Substitutions in a nanobody directed at the ATP synthase delta subunit

The target was F0F1 ATP synthase subunit delta from an uncultured Clostridium sp., possibly one domain of it: MYGFLDKRYALALYELAEEQSKVEDFIEDLREISSIIDESEDFKKILDNPKIGKKEKKKIFEDMFAGKTYDEIISFIGLLIDKGRISELDSMIEQFHLIYLERHSMLEGYVKSVIPLTDEEYDKLLGKLEKKYNKKVILKREIDKDILGGLYVKIGNEIMDGSLAGKYKAIRSVMFHSK

The starting binder was a nanobody (VHH) of 126 residues, numbered here sequentially along the chain: QVQLQESGGGLVQAGGSLTLSCAVSGLTLRNYILGWFRQAPGKEREFVAAIDGNNGITYYTDSVKGRFTISRDNAKNTVFLQMNSLKPEDTAVYYCAAQLTYTDYRGRSESSYRYWGQGTQVTVSS

This is the structural model for those sequences.
């Protein structure tokens, strides 16, 4: 169960960042590191190469990021490399972010629409969600023409699918399963 | 080190056009909401436009809709503001800014922006 171990490592790093009042800095640096790794074909080849030892992988990472981020983050990534778990970095960043949301009584989600929501529509939706959950809601707007119409909203683990595509799938499913 | 560097400002006649650029270093645009703000003499800094660096969703203050277009080039780490049909009331110092995406996805709140450029002057003569 990858999520349990990722949560433990993420919590340990989170508490270090919180003690220094640098949680937002750590989130930002972790996301930037992940993006650099994802966008560098050369770095991916190094990390995936079984002929390159873990000590050498750590040195290459340290040479790239030393002085550009916190020592705690460099040590954390080094630990992931030692454990052969660097592929779980994005999951651990997500766990770190979830801890942040929990400790600040926040929820994060997204709303998909075919055309951009107006600011008035967005504010009304946000207000309804904040009232429903009694928490601050951070709601990312996304365009998704595949929903065909209406709105698709996900908050935490809850989905409110008011899309035309969702309604069509439900009707089609009933038709195929009812004889 | 994060740096935002605006360029492209200047003097232009009413009805004219300018393109502002914001060269960004030390961050990956995909992870941020990028915005333009402006401050006219004697006034508070106000929101102009924003773009989500990941999915490209934009929005604008009402006074610039249809005249201004925000865009970005993630490969060049650069944000642009194309300003058309300029009016004297568009005269201001224009600031590029970057917001952490997990704090406010609307992009309008000045207090949500962590990084700021030095500003570039745009002057529109009648």
């Amino acid at each position: 169960m990858y999520g349990f171990l990722d949560k433990r490592y993420a919590l340990a790093l989170y508490e270090l960042a919180e003690e220094q009042s640098k949680v937002e800095d750590f989130i930002e640096d972790l996301r930037e590191i992940s993006s650099i790794i994802d966008e560098s074909e050369d770095f991916k080849k190094i990390l995936d190469n079984p002929k390159i030892g873990k000590k050498e992988k750590k040195k290459i990472f340290e040479d790239m990021f030393a002085g550009k981020t916190y020592d705690e983050i460099i040590s954390f990534i080094g630990l992931l490399i030692d454990k052969g778990r660097i592929s779980e970095l994005d999951s651990m960043i997500e766990q770190f972010h979830l801890i942040y949301l929990e400790r600040h009584s926040m929820l994060e989600g997204y709303v998909k629409s075919v055309i951009p929501l107006t600011d008035e529509e967005y504010d009304k939706l946000l207000g309804k969600l904040e009232k429903k959950y009694n928490k601050k809601v951070i709601l990312k707007r996304e365009i998704d023409k595949d929903i065909l119409g209406g709105l698709y909203v996900k908050i935490g683990n809850e989905i409110m699918d008011g899309s035309l595509a969702g309604k069509y799938k439900a009707i089609r499913s009933v038709m195929f399963h009812s004889k | 080190q994060v740096q935002l560097q605006e360029s492209g400002g200047g003097l232009v006649q009413a009805g004219g056009s300018l393109t502002l650029s914001c060269a960004v270093s030390g961050l990956t645009l995909r992870n941020y909401i990028l915005g333009w703000f402006r401050q006219a003499p004697g006034k508070e800094r106000e929101f102009v436009a924003a773009i989500d660096g990941n999915n490209g969703i934009t929005y604008y203050t009402d006074s610039v809709k249809g005249r201004f277009t925000i865009s970005r080039d993630n490969a060049k780490n650069t944000v642009f503001l194309q300003m058309n049909s300029l009016k004297p009331e568009d005269t201001a110092v224009y600031y590029c800014a970057a917001q952490l995406t997990y704090t406010d996805y609307r992009g309008r709140s000045e207090s949500s922006y962590r990084y700021w450029g030095q500003g570039t002057q745009v002057t529109v003569s009648s």

The site spanned helices and strands. The binder's CDR1 lay against an acidic helical stretch of the target bearing Glu28, Glu32 and Glu39, and CDR2 met the strand running from Arg141 to Ile143. CDR3 reached across both regions, from the target's Ile27 and His97 to Ile138 and Lys140. All structures and binding effects described here were computed, and none was measured. Each variant was built on, and compared with, the best design so far, called the reference.

The first variant, T28P in CDR1, ranked lower than the starting design. Thr28 had hydrogen-bonded to the target's Glu32 through both backbone and side chain, and had rested against Ser35. Proline has neither a hydroxyl nor a backbone NH to donate, which may explain the decline, although the variant could not be placed reliably on the target.

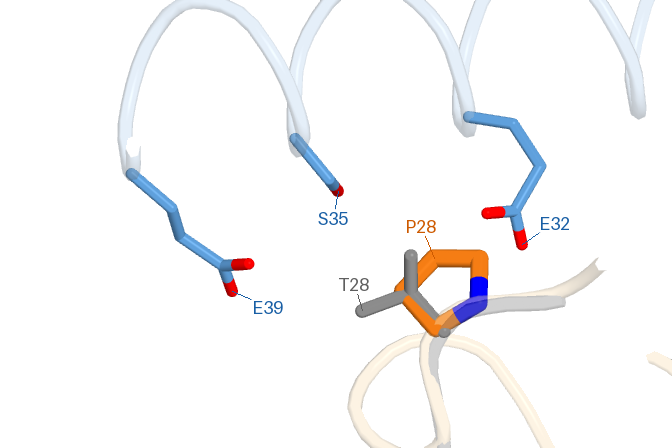
T28P laid onto the earlier pose near target Glu32, Ser35 and Glu39, with the old side chain gray, the new one orange and the target's residues blue. The close-ups each come from a single predicted structure, whose polar contacts are dashed; some don't hold up in repeat predictions, and the text doesn't count them.

The combination of N54D and Y59N in CDR2 with T101Y in CDR3 was predicted to improve binding. Asn54 had only grazed the target's Lys140, whereas Asp54 formed a salt bridge with it. Tyr101 packed against the same lysine, replacing a threonine that had just brushed the target's Arg31. Asn59 hydrogen-bonded to the target's Arg141, where tyrosine had simply packed. Each change suited this basic strand, but their contributions could not be separated. This variant became the reference.

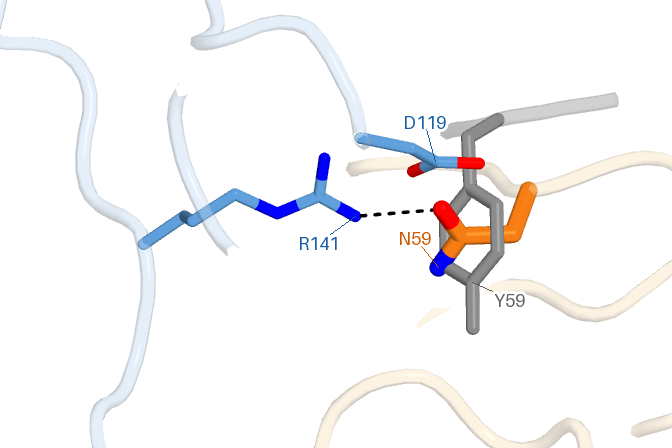
Y59N beside target Asp119 and Arg141.

With N31Q, I57Q and Y102I together, the rank was essentially unchanged. Gln31 lost the hydrogen bond from Asn31 to the target's Ser35, while Gln57 gained one to Arg141 but gave up packing on Ile143. Ile102 scarcely reached the target, where Tyr102 had lain against Ile27, His97 and Tyr100. The binder shifted, however, and its Tyr101 took up contacts with the target's Glu24, Ile27 and His97, perhaps compensating. The reference was retained.

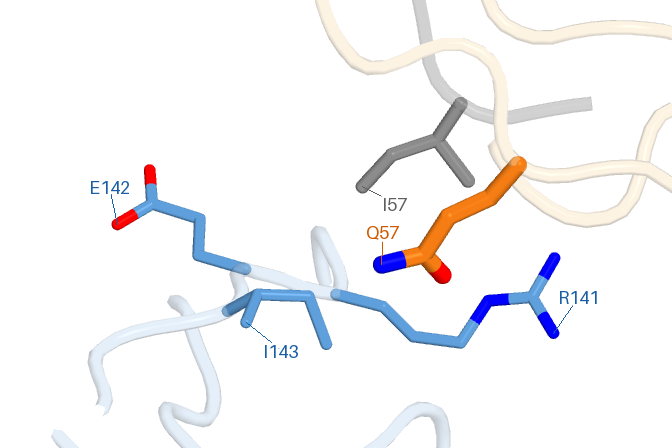
I57Q beside target Arg141, Glu142 and Ile143.

N31D alone was expected to reduce affinity sharply. Asn31 had hydrogen-bonded to the target's Ser35, close to Glu32. Aspartate is nearly the same shape, but it cannot donate a side-chain hydrogen bond and brings negative charge to an acidic helix. No dependable pose emerged, so repulsion remained an inference.

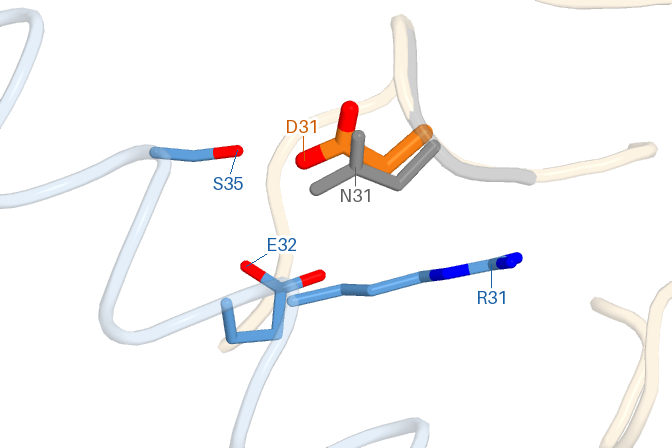
N31D superimposed on the earlier pose near target Arg31, Glu32 and Ser35.

The CDR3 substitution Y105E ranked far worse, and its placement on the target was uncertain. Tyr105 had packed on the target's Ile138 and Lys140 and hydrogen-bonded to Glu108. Glutamate probably covered the isoleucine poorly while setting a like charge near Glu108.

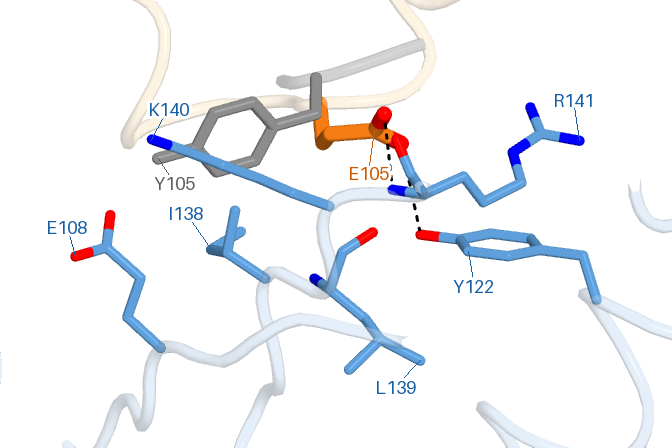
Y105E with target Glu108, Tyr122 and Ile138 through Arg141.

R30I, in CDR1, was predicted to impair binding. Arg30 made only glancing contact with the target's Ser35 in the reference, and the variant gave no trustworthy pose, so direct contacts explained little. Losing a positive charge near the acidic helix was one possible cause.

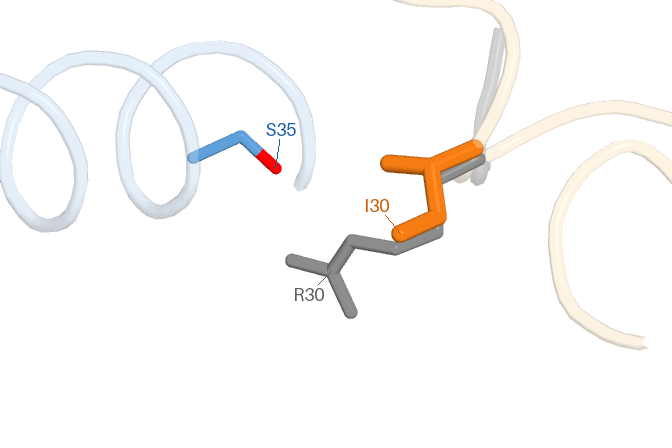
R30I overlaid on the earlier pose beside target Ser35.

A variant carrying Y102E was predicted to bind much more weakly. The ring of Tyr102 had fitted against the target's Ile27, His97 and Tyr100. A carboxylate is costly to remove from water and would be a poor match for that surface, particularly with the target's Glu24 and Glu108 nearby. The model did not settle on a convincing arrangement.

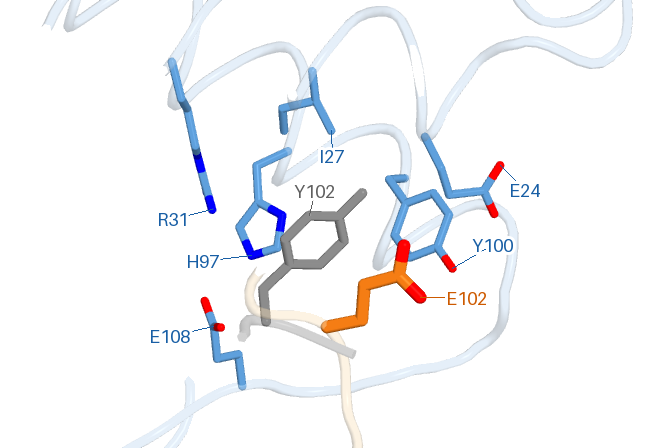
Y102E laid onto the earlier pose among target Glu24, Ile27, Arg31, His97, Tyr100 and Glu108.

T28R ranked higher. Arginine kept the backbone hydrogen bond to the target's Glu32 and, in place of threonine's side-chain contacts, reached along the helix to pack on Ile36 and form a salt bridge with Glu39. The binder's Asn31 also gained a hydrogen bond to Glu32, although its Tyr32 stopped packing there. A long, positive side chain appeared to suit this acidic surface, and the substitution was carried forward.

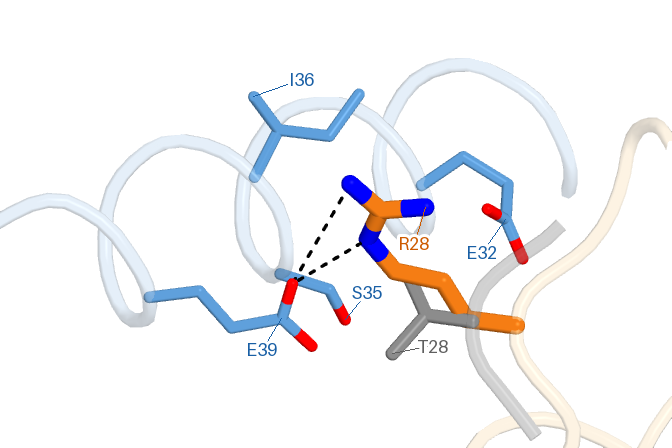
T28R alongside target Glu32, Ser35, Ile36 and Glu39.

Y105L and G107P, both in CDR3, were together expected to enhance affinity greatly. Leu105 preserved tyrosine's packing on the target's Ile138 and Lys140 but lost its contacts with Glu108 and Leu139. Pro107 lightly brushed the target's Tyr122 and Arg141, where glycine had made no lasting contact, and may have stiffened the loop. Elsewhere, the binder's Asp52 gained a salt bridge to Lys140 and its Asn59 a hydrogen bond to Asp119, while its Tyr102 moved from the target's Ile27 to Arg31. A few polar contacts were lost. The gain belonged to the pair, and both entered the reference.

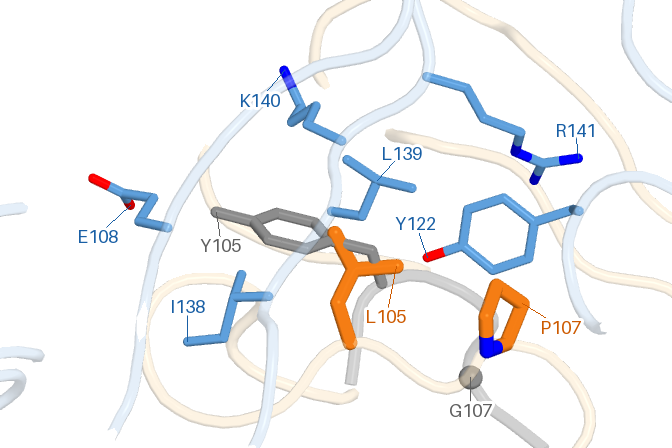
Y105L and G107P with target Glu108, Tyr122 and Ile138 through Arg141.

The CDR1 substitution L29F was predicted to tighten binding. Neither leucine nor phenylalanine touched the target consistently, but the binder's Asn31 recovered a hydrogen bond to the target's Glu32 that the previous step had removed. The larger side chain may have supported the loop from within. This variant became the reference.

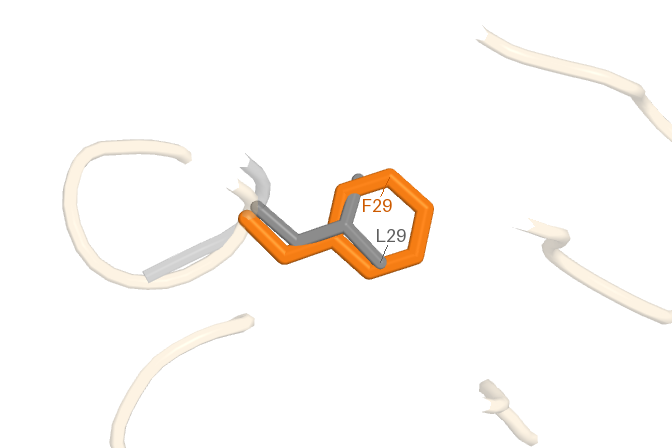
L29F, with no target residue close enough to be drawn.

Combining Y32N, I57S and L105Y gave a variant that ranked far lower and had no well-defined pose. Tyr32 had packed on and hydrogen-bonded to the target's Glu28, Ile57 had covered Arg141 through Ile143, and Leu105 had rested on Ile138 and Lys140. Asparagine and serine would offer much less packing surface, but the loss could not be assigned to any single substitution.

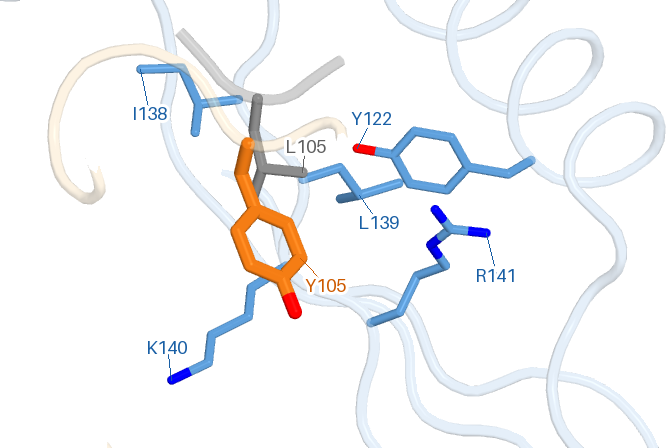
L105Y beside target Tyr122 and Ile138 through Arg141.

R28T with the CDR3 substitution E110P left predicted binding about the same. Thr28 gave up the target's Ile36 and Glu39 but regained its side-chain hydrogen bond to Glu32, and position 110 made no steady contact in either form. New contacts from the binder's Arg30 and Asn31 to the same helix may have offset the loss. Arginine's earlier advantage thus seemed to depend on context, and the reference stood.

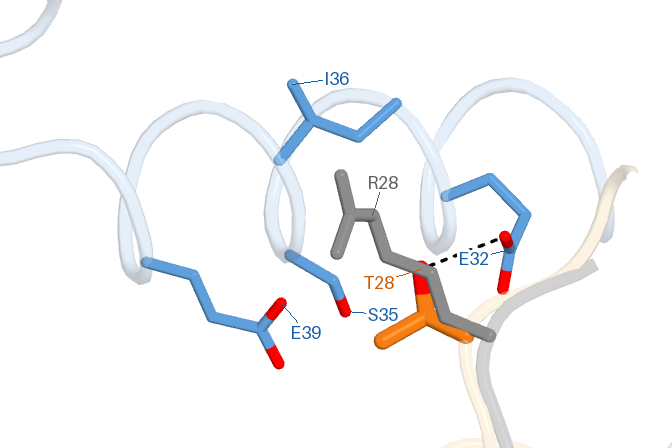
R28T alongside target Glu32, Ser35, Ile36 and Glu39.

On its own, Y32V was predicted to impair binding severely. Valine made no lasting contact with the target, so both the packing and the hydrogen bond of Tyr32 on Glu28 disappeared. The binder's Arg28 also lost hold of the target's Glu32, and its Gln1 made new contacts elsewhere on the target. The tyrosine therefore appeared to help seat CDR1 as a whole.

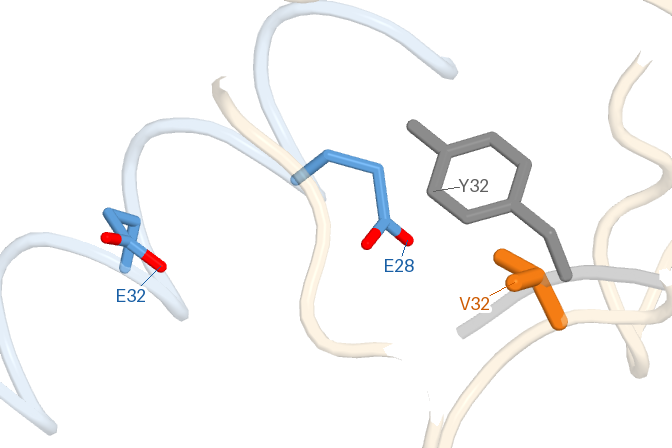
Y32V near target Glu28 and Glu32.

The adjacent substitutions Y102L and T103N ranked much worse. Tyr102 had packed on the target's Arg31 and His97, and Thr103 on Glu24, Ile27 and Tyr100. In the variant, Leu102 occupied the threonine's place, and Asn103 made a backbone hydrogen bond to the target's Lys136. This rearrangement probably disturbed CDR2 as well, since the binder's Asp52 and Asn59 lost their bonds to Lys140 and Arg141.

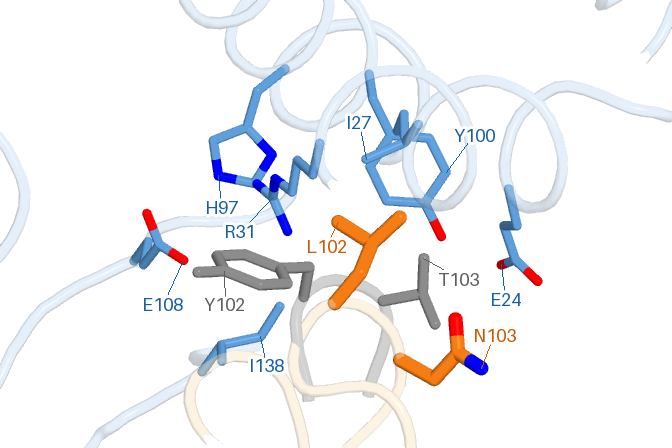
Y102L and T103N among target Glu24, Ile27, Arg31, His97, Tyr100, Glu108 and Ile138.

R28T, L105Y and R108G together ranked level with the reference and were not kept. Thr28 again exchanged the salt bridge to the target's Glu39 for a hydrogen bond to Glu32, and Gly108 lost arginine's salt bridge to Asp119. Tyr105 left the target's Ile138, packing on Leu139 and Lys140 and making a backbone hydrogen bond to Tyr122. Tyrosine was thus tolerated here with Pro107 present, which cautioned against crediting the earlier large gain to leucine alone.

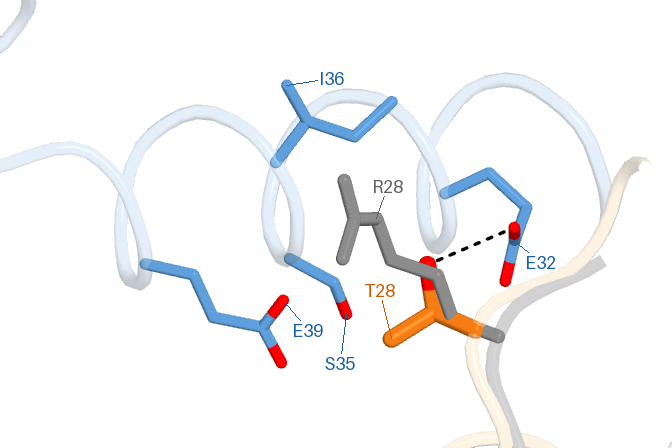
R28T with target Glu32, Ser35, Ile36 and Glu39.

A large drop in affinity was expected for L100I with T103Y, both in CDR3. Ile100 still packed on the target's Glu28, as leucine had. Tyr103 kept threonine's contacts with the target's Glu24 and Tyr100 but not Ile27, and the salt bridge from the binder's Asp52 to Lys140 was lost. Either the bulky ring or isoleucine's branching next to the backbone could have distorted the loop.

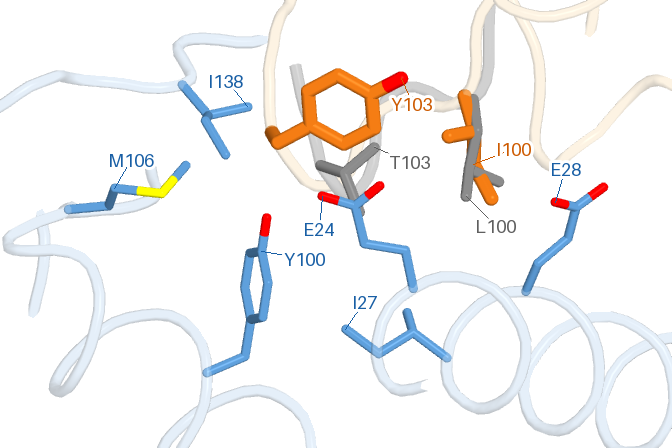
T103Y and L100I near target Glu24, Ile27, Glu28, Tyr100, Met106 and Ile138.

L100I combined with Y101N and Y102Q also ranked far lower. Ile100 again retained the target's Glu28, but Asn101 hardly reached Lys140, on which Tyr101 had packed, and Gln102 kept Arg31 while losing His97. The loss of aromatic surface was a plausible cause. However, L100I appeared in both this variant and the preceding one and was never tested alone, so it too remained suspect.

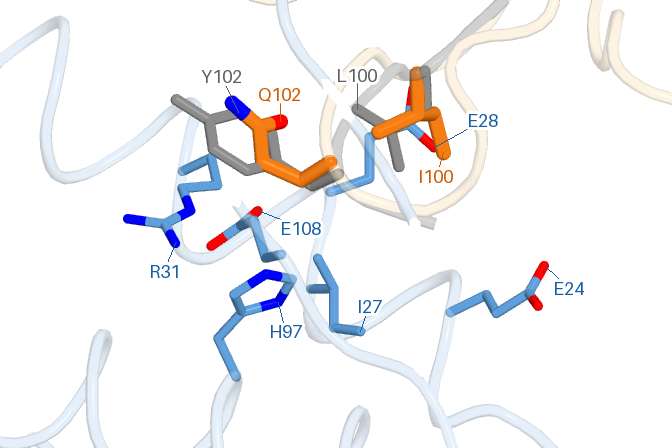
Y102Q and L100I near target Glu24, Ile27, Glu28, Arg31, His97 and Glu108.

T103V made no appreciable difference to the rank and was not adopted. Valine has nearly the shape of threonine and packed on the same target residues, Glu24, Ile27 and Tyr100. Fit therefore seemed to matter more here than the hydroxyl group.

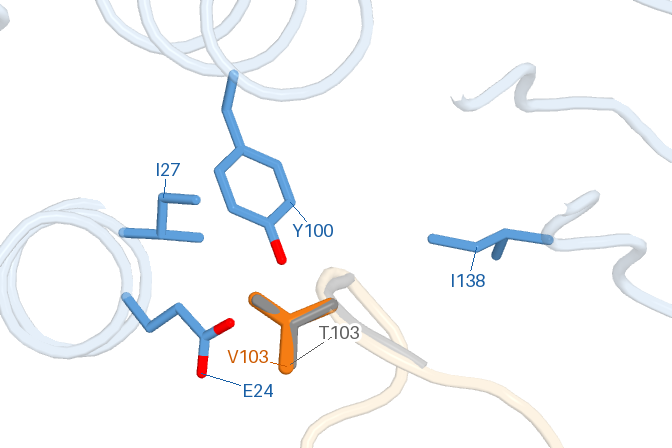
T103V beside target Glu24, Ile27, Tyr100 and Ile138.

The best design was the reference established by L29F, carrying T28R, L29F, N54D, Y59N, T101Y, Y105L and G107P. It ranked far higher than the starting nanobody, and its interface was predicted with confidence. Its sequence was: QVQLQESGGGLVQAGGSLTLSCAVSGLRFRNYILGWFRQAPGKEREFVAAIDGDNGITNYTDSVKGRFTISRDNAKNTVFLQMNSLKPEDTAVYYCAAQLYYTDLRPRSESSYRYWGQGTQVTVSS

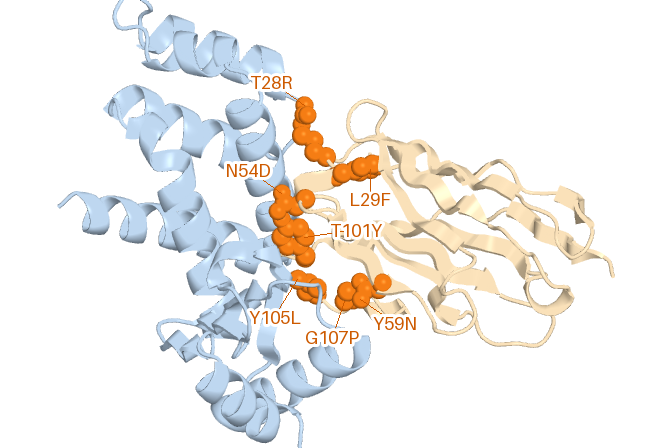
The whole final complex, with the target pale blue, the binder pale orange and the side chains that differ from the start as orange spheres.

Along the target's acidic helix, the predictions favored hydrogen-bond donors and positive charge: arginine at binder position 28, though threonine served in some combinations, along with Arg30, Asn31 and especially Tyr32 against the target's Glu28. Phenylalanine at 29 helped without touching the target. At the basic strand, the favored arrangement surrounded the target's Lys140 with the binder's Asp52, Asp54 and Tyr101, while Ile57 and Asn59 met Arg141. In CDR3, the best design kept leucine at 100, tyrosine at 102 against the target's His97, and a small branched residue at 103, where threonine and valine were equivalent. Leucine or tyrosine at 105 provided packing on the strand, accompanied by proline at 107.

The predictions disfavored acidic side chains at binder positions 31, 102 and 105, proline at 28, isoleucine at 30 and a small replacement for Tyr32. Combinations that altered Leu100, or gave position 103 a tyrosine or asparagine, also fared poorly. Overall, the modelled target preferred charges matched to each local patch, with closely fitting aromatic and nonpolar side chains between them.